# Mutating a minibinder against POP5

The target was ribonuclease P/MRP protein subunit POP5, from Elapidae.

Target sequence: MVRFRNRYFLCEIISEDPRCRQFIEERIVHSAVKNAVARIHGDFGAACCSNAFSVKYLNAYTRVVLFCCRKDFYRLLWSSLPFITQLENRSQHCSCSFNTLHVGGKLSLTRVCILIGHRERVTRKRTKQISLWESDIIEQEEKNSKGHK

Starting binder sequence: DHDDDSEEDIVLLVQIIVYIFIKFRDNPEALREAMEIAQDADKNGMSAKKAIKLFRRVIEKYN

Structure prediction before any mutation:
């Protein structure tokens, strides 16, 4: 049996629309990518996308997204990301773009740290909301460390 | 050096890094130590499980 190697995409969602955070969900982001692949590469690409990539990490406040996809699909995914111009929920749209910061078979932890540190500094100017994010993230980390190892 | 890096461990690793940089945003020593761990992990091909352990030690140290 052939084992497929994975490729990781570390991306930032860029938008001047303040409502964009409300659109940053796994379902919406996955649909945006799938629709872009279908537009660029046709129905065959769309079918491959459904089984070949997933959103592994998503944070609406930092606007960081981590995709994982099969090696034989990653060029289709990579070439489609620049054509994403909006996130769509029902009949509402938010204009955006995806900035791909790293693509590879291994995740660069240095690049993750740099991106998160930069995004935290940018969002820190938004004051009280950071406090709420901190509480939610701390609670999730305590939950994740319990018995998971 | 195990071949048992799972996607779950990689997701947890990203979550732990996010936690550190938000929780300790005003503690430059903690962030510097986390950055050093990240650099060493990239340079030496560190397993996800080992990197998680080291980042958790940073959390314990500066909590």
């Amino acid at each position: 049996m052939v084992r497929f190697r994975n490729r990781y995409f570390l991306c930032e969602i860029i938008s001047e629309d303040p409502r964009c955070r409300q659109f940053i969900e796994e379902r919406i982001v996955h649909s945006a990518v799938k629709n872009a692949v279908a537009r660029i590469h046709g129905d065959f690409g769309a079918a491959c996308c459904s089984n070949a990539f997933s959103v592994k990490y998503l944070n609406a406040y930092t606007r960081v997204v981590l995709f994982c996809c099969r090696k034989d699909f990653y060029r289709l995914l990579w070439s489609s990301l620049p054509f994403i111009t909006q996130l769509e929920n029902r009949s509402q749209h938010c204009s955006c773009s995806f900035n791909t910061l790293h693509v590879g078979g291994k995740l660069s932890l240095t690049r993750v740290c740099i991106l998160i540190g930069h995004r935290e500094r940018v969002t820190r100017k938004r004051t009280k909301q950071i406090s709420l994010w901190e509480s939610d993230i701390i609670e999730q980390e305590e939950k994740n460390s319990k018995g998971h190892k | 050096d195990h071949d048992d890096d799972s996607e779950e461990d990689i997701v947890l690793l990203v979550q732990i890094i996010v936690y550190i940089f938000i929780k300790f945003r005003d503690n430059p020593e903690a962030l510097r130590e986390a950055m050093e761990i990240a650099q060493d992990a990239d340079k030496n091909g560190m397993s996800a499980k080992k990197a998680i352990k080291l980042f958790r030690r940073v959390i314990e140290k500066y909590n």

All structures and effects described here were computed from models of the binding interface, not measured.

1. Phe21Ala with Lys23Phe, both in the binder's first helix, was predicted to be strongly deleterious relative to the starting design, the initial baseline. Phe21 had rested against target Cys113, Ile116 and Gly117, whereas Lys23 had only grazed target Glu134. The mutant could not be placed reliably on the target. Losing the aromatic ring may have uncovered a hydrophobic patch, but the two mutations were not tested separately.

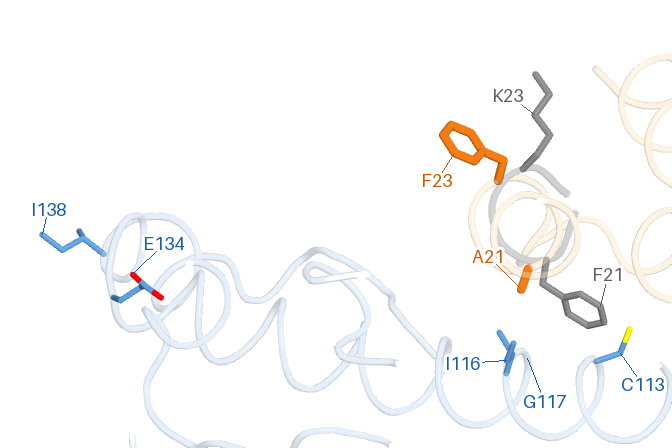
Phe21Ala and Lys23Phe near target Cys113, Ile116, Gly117 and Glu134, with old side chains in gray, new ones in orange and target residues in blue. Throughout, dashed lines are the polar contacts of just the one model drawn; only those that persist from model to model count as bonds in the text.

2. Asp42Ala, in the second helix, fell far below the baseline in silico. Asp42 had hydrogen-bonded to target Ser108 and Thr110 and to the backbone of Leu109 and Thr110, where a target helix begins. A carboxylate suits the exposed backbone NH groups at the start of a helix. Alanine cannot accept these bonds, which probably explains why no dependable complex emerged.

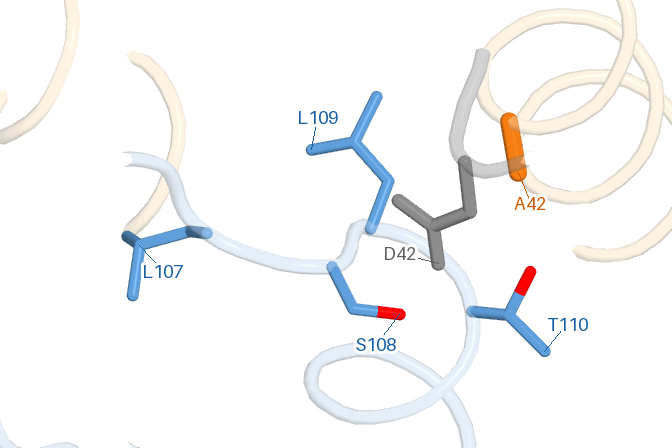
Asp42Ala beside target Ser108, Leu109 and Thr110.

3. Val11Glu with Asp42Thr also underperformed severely in silico. Val11, in the first helix, had leaned on target Lys56. Glutamate could in principle pair with that lysine, and threonine can form hydrogen bonds, yet the mutant's position on the target was uncertain. Given mutant 2, losing the Asp42 carboxylate may have been enough, leaving the effect of Glu11 unknown.

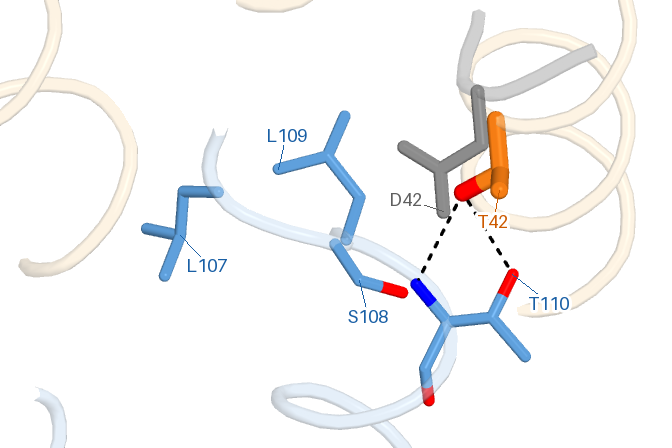
Asp42Thr beside target Ser108, Leu109 and Thr110.

4. Tyr19His, in the first helix, was predicted to be neutral and was not kept. Tyr19 had lain against target Ile137, Ile138 and Glu141, while the smaller histidine found no lasting partner. The binder repositioned, bringing its Arg25 against target Arg124 but losing the Ile17 contact with target Leu109 and the Arg56 salt bridge to target Glu141. The tyrosine's contacts thus appeared dispensable, at least with this rearrangement.

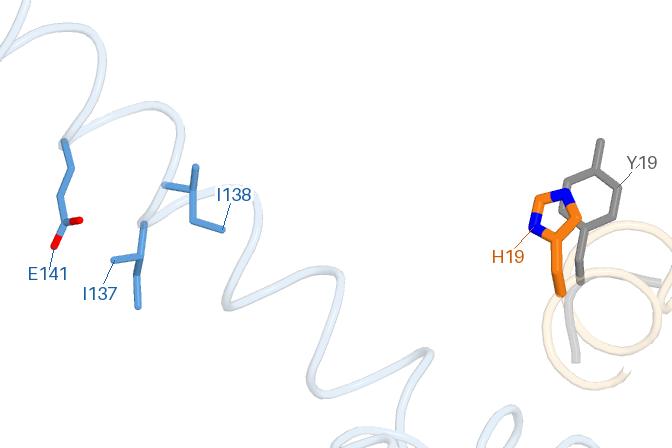
Tyr19His near target Ile137, Ile138 and Glu141.

5. Val18Thr, in the first helix, outperformed the baseline by a wide margin in silico and was carried forward. Val18 had sat against target Tyr57 and Ile116. Threonine, similar in shape but bearing a hydroxyl, kept the Ile116 contact and hydrogen-bonded to Tyr57. Binder Ile10 also reached target Leu107, although Phe21 lost target Ile116 and Arg56 lost its salt bridge to target Glu141. Adding a polar partner for the tyrosine without adding bulk plausibly drove the gain.

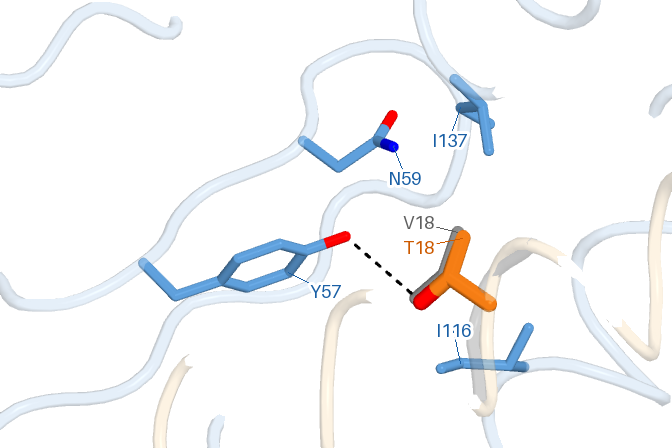
Val18Thr near target Tyr57 and Ile116.

6. Leu13Asp with Ile17Thr, in the first helix, was predicted to be strongly deleterious against the new baseline. Asp13 still touched target Leu109, as leucine had, but put a charge beside a nonpolar side chain. Ile17 had spanned target Leu109, Val112 and Cys113, of which Thr17 retained only Cys113. The binder moved and shed other contacts, including its Arg25 salt bridge to target Glu134. Together, the mutations probably made this face too polar.

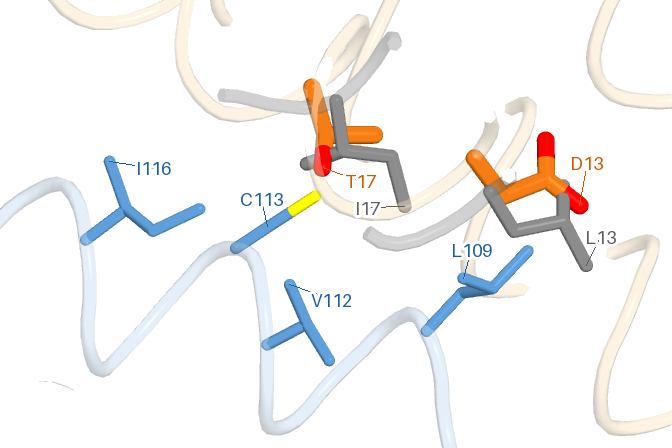
Leu13Asp and Ile17Thr near target Leu109, Val112 and Cys113.

7. Asp42Ile with Arg56Asp underperformed heavily in silico. Isoleucine could not reproduce the hydrogen bonds from Asp42 to target Ser108, Leu109 and Thr110, and no trustworthy binding arrangement was found. Arg56, in the binder's third helix, had only brushed target Asn144, Ser145 and Gly147. Position 42 was therefore the likelier cause, though the charge reversal may have contributed.

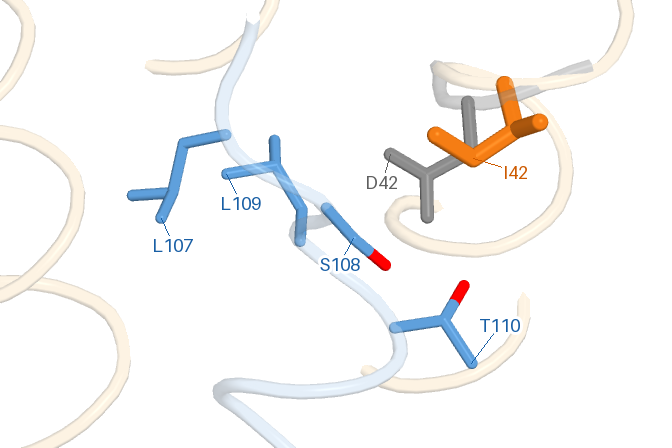
Asp42Ile near target Ser108, Leu109 and Thr110, with the mutant laid onto the baseline's pose.

8. For Ile17Glu with Phe21Leu, the predicted effect was strongly deleterious. In the baseline, Ile17 covered target Leu109, Val112 and Cys113, and Phe21 also met Cys113. The mutant had no well-defined position on the target. Burying glutamate against this nonpolar surface would be costly, consistent with mutant 6, but the replacement of the aromatic ring could also have mattered.

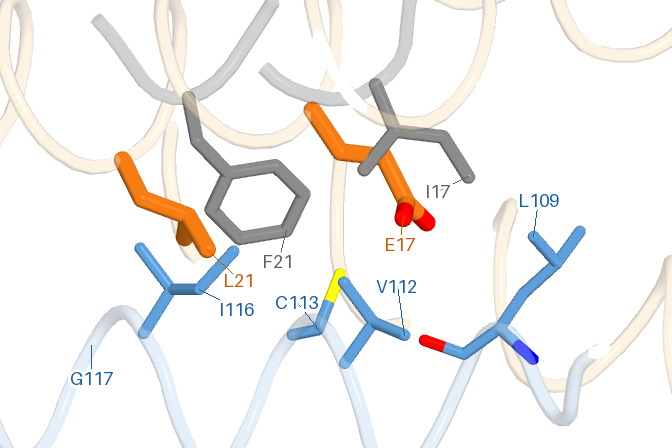
Ile17Glu and Phe21Leu near target Leu109, Val112, Cys113 and Ile116.

9. Leu12Arg, in the first helix, was predicted to be deleterious, though less so than the preceding mutant. Leu12 had nestled against target Asn144, while arginine only skimmed Asn144 and Ser145. The long, flexible side chain apparently gave up a close contact without finding a partner for its charge.

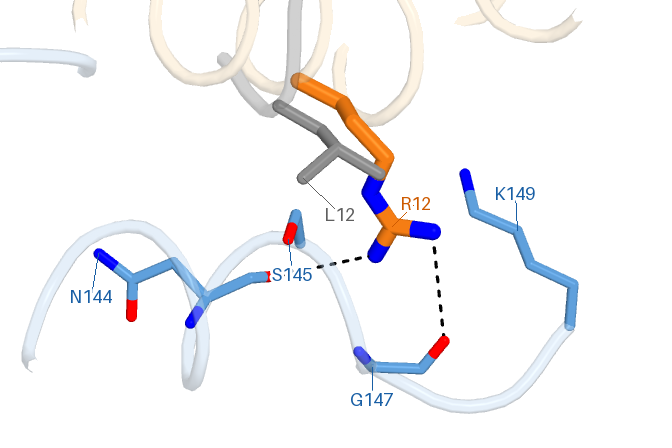
Leu12Arg near target Asn144 and Ser145.

10. Ile22Glu, late in the first helix, markedly underperformed in silico. Ile22 had fitted against target Tyr61 and Ile137. Glutamate lost those contacts and lay near target Glu120, where the two negative charges probably repelled each other. Binder Ile17, Tyr19 and Arg25 also lost their packing with target Leu109, Glu141 and Glu120, respectively.

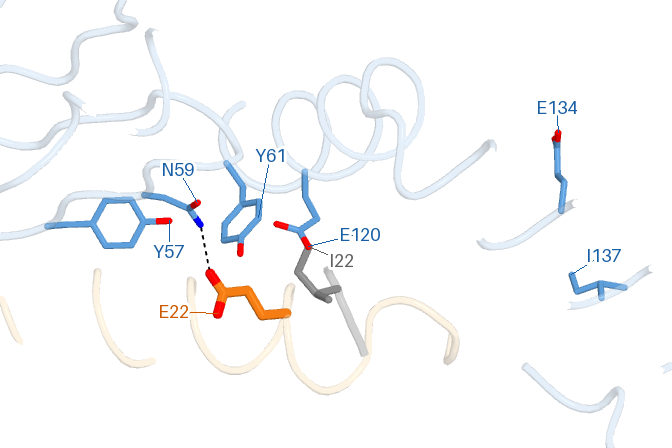
Ile22Glu near target Tyr61, Glu120 and Ile137.

11. Asp5Ala, in the loop before the first helix, was predicted to be strongly deleterious. Asp5 had made only glancing contact with target Lys106, and alanine made no persistent contact. Farther away, binder Ile22 parted from target Ile137. Attraction between aspartate and lysine may have mattered, but these small contact changes did not explain so large an effect.

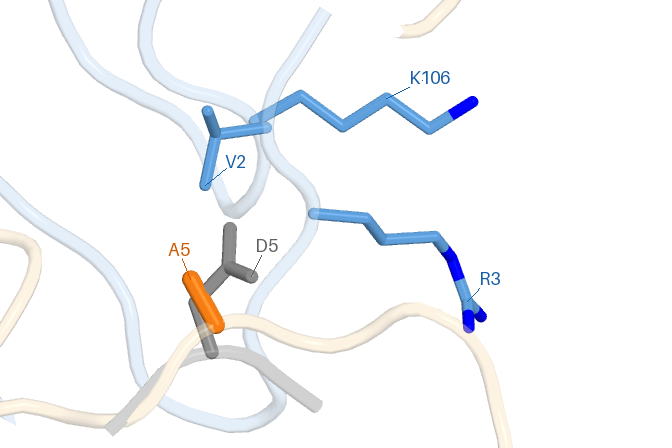
Asp5Ala near target Lys106.

12. Glu7Asp with Gln15Lys, in the first helix, was neutral in silico, leaving the baseline unchanged. The shorter Asp7 preserved the salt bridge to target Lys56, traded a hydrogen bond with target Asn6 for one with Tyr8, and lost contact with Cys68. Lys15 still lay against target Tyr57 and Asn144 but lacked glutamine's hydrogen bond to Asn144. Binder Ile22 again left target Ile137. Retaining the charge pair and much of the packing may explain the tolerance, although opposing effects could have cancelled.

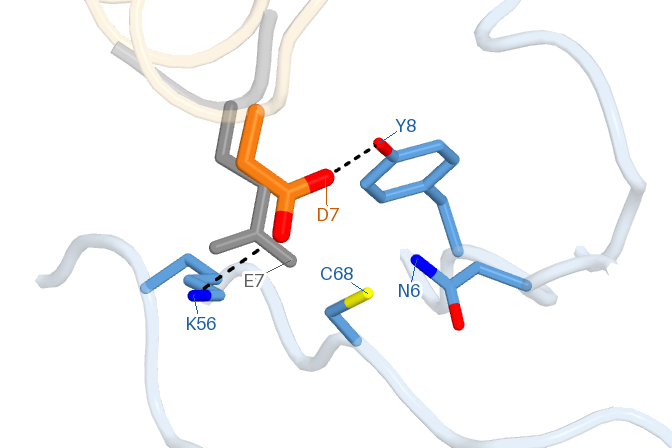
Glu7Asp near target Asn6, Tyr8, Lys56 and Cys68.

13. Thr18Arg was predicted to be highly deleterious. Thr18 had hydrogen-bonded to target Tyr57 while touching Ile116, and with arginine the complex could not be modelled with confidence. Since both valine and threonine had been accommodated, this site probably lacked room for a long, charged side chain.

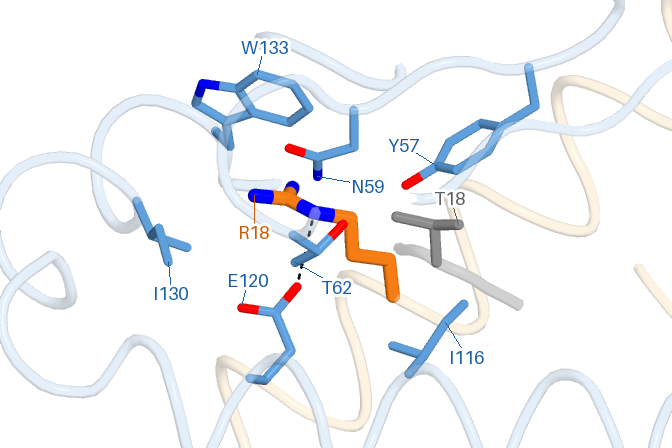
Thr18Arg near target Tyr57, Ile116 and Glu120.

14. Val14Thr, in the first helix, underperformed sharply in silico. Threonine touched target Tyr57, as valine had, but gained no hydrogen bond. Binder Ile10, Tyr19 and Ile22 lost their contacts with target Leu107, Glu141 and Ile137, respectively. This was the same substitution as in mutant 5, one helical turn away. The contrast suggested that a hydroxyl at the interface needs a suitably placed partner to repay the cost of leaving water.

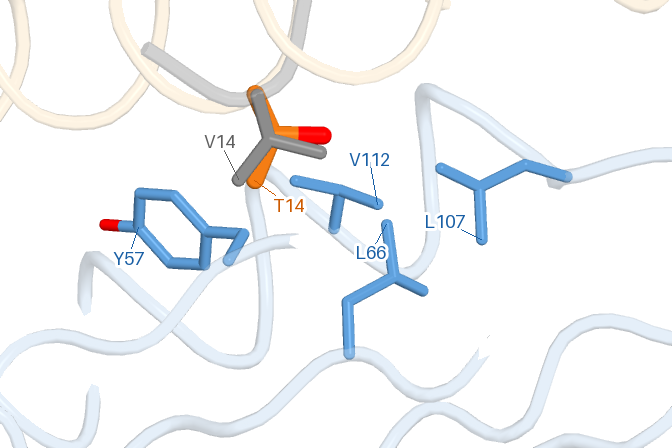
Val14Thr near target Tyr57, Leu66, Leu107 and Val112.

15. Ile59Val, in the third helix, was predicted to be neutral and was not adopted. Neither side chain consistently reached the target, so trimming a carbon probably mattered little. Binder Glu7 gained contact with target Tyr8, while Ile22 lost target Ile137. That loss appeared in neutral and deleterious mutants alike, making it a poor explanation for either outcome.

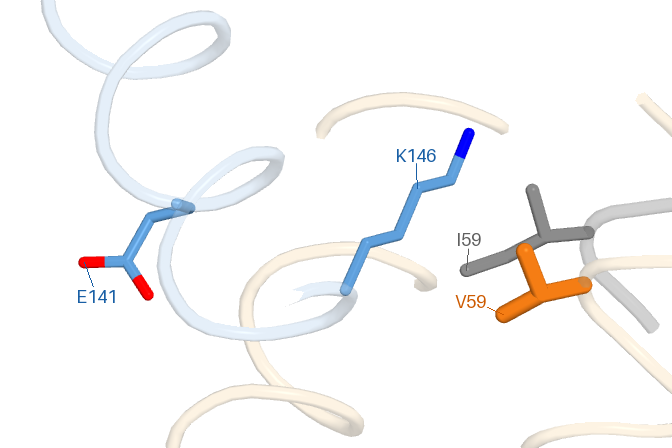
Ile59Val with target Glu141 and Lys146.

16. Asp42Ser with Arg56His performed far below the baseline in silico. Serine stayed near target Ser108, Leu109 and Thr110 but only brushed them, without aspartate's hydrogen bonds. His56 lost arginine's faint contacts around target Asn144, and binder Ile22 lost target Ile137. Although the mutations were not separated, the result suggested that a small, uncharged hydroxyl could not stand in for the carboxylate.

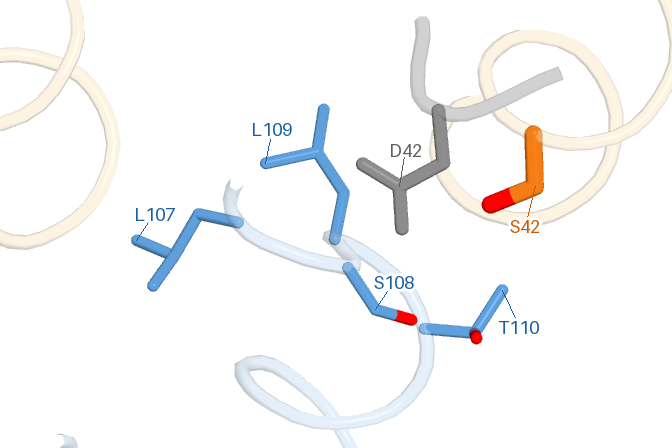
Asp42Ser beside target Ser108, Leu109 and Thr110.

17. Ile10Gln with Leu31Lys was predicted to be beneficial and became the baseline. Gln10, in the first helix, kept isoleucine's contacts with target Tyr8 and Leu107, and its amide added a hydrogen bond to the Leu107 backbone. Binder Asp5 also formed a salt bridge with target Lys106. Position 31, in the second helix, had no regular target contact as either leucine or lysine. The new polar interactions offered a plausible explanation, but neither mutation could be credited alone.

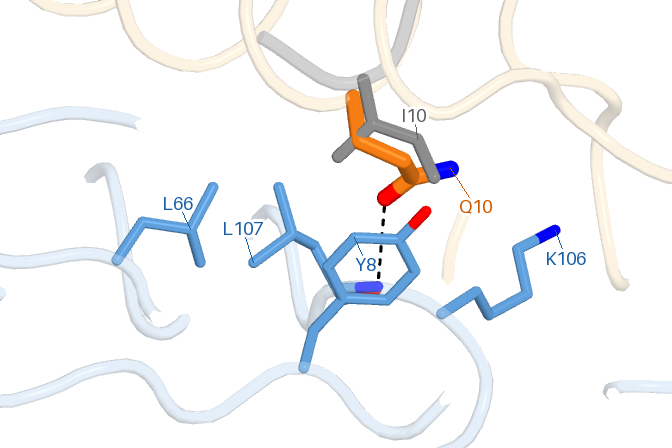
Ile10Gln near target Tyr8, Lys106 and Leu107.

18. Ala38Leu, in the second helix, was strongly deleterious in silico. Ala38 had sat against target Leu109, one turn from binder Asp42. With leucine there, no reliable placement emerged. The larger side chain probably crowded a space suited to a methyl group and may have held Asp42 away from its partners.

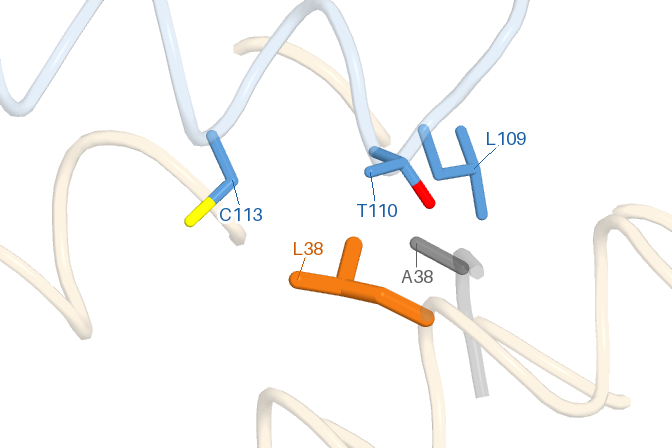
Ala38Leu near target Leu109, Thr110 and Cys113.

The best design overall was mutant 17, carrying Ile10Gln, Val18Thr and Leu31Lys. It far outperformed the starting design in silico, and its interface was predicted with confidence.

Final binder sequence: DHDDDSEEDQVLLVQIITYIFIKFRDNPEAKREAMEIAQDADKNGMSAKKAIKLFRRVIEKYN

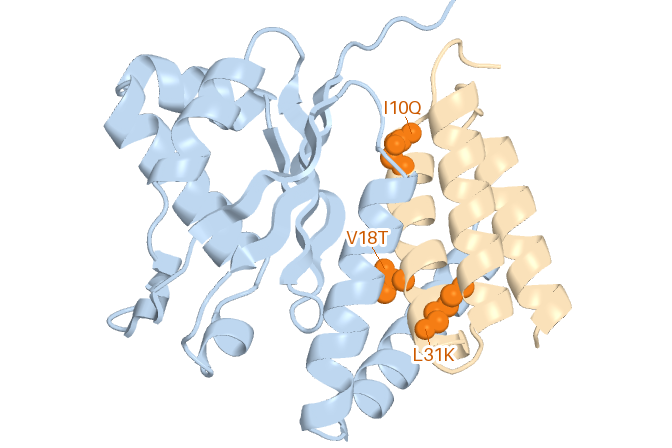
The final complex, with the target in pale blue, the binder in pale orange and side chains that differ from the start as orange spheres.

For this target, the predictions favored a nonpolar face against the POP5 helix bearing Leu109, Val112, Cys113 and Ile116. Binder Leu13, Val14, Ile17, Phe21, Met35 and a small Ala38 supplied it, although positions 13, 17 and 21 were changed only in paired mutations and Met35 was never varied. Leu12 and Ile22 were preferred to the charged residues tried in their place. The most consistent polar preference was for Asp42, bonded to the start of that target helix.

The predictions also favored a compact threonine at binder position 18, though its hydrogen bond to target Tyr57 was not evident in the final model, where it lay against target Ile116 and Ile137. Gln10, introduced together with Lys31, reached the backbone of target Leu107. Acidic residues at binder positions 5 and 7 complemented target Lys106 and Lys56, while positions 15, 19 and 59 tolerated the changes tried. The features to avoid, by these predictions, were added bulk at positions 18 and 38, unpartnered polar groups on the nonpolar face, negative charge at position 22 beside target Glu120, and loss of the carboxylate at position 5 or 42.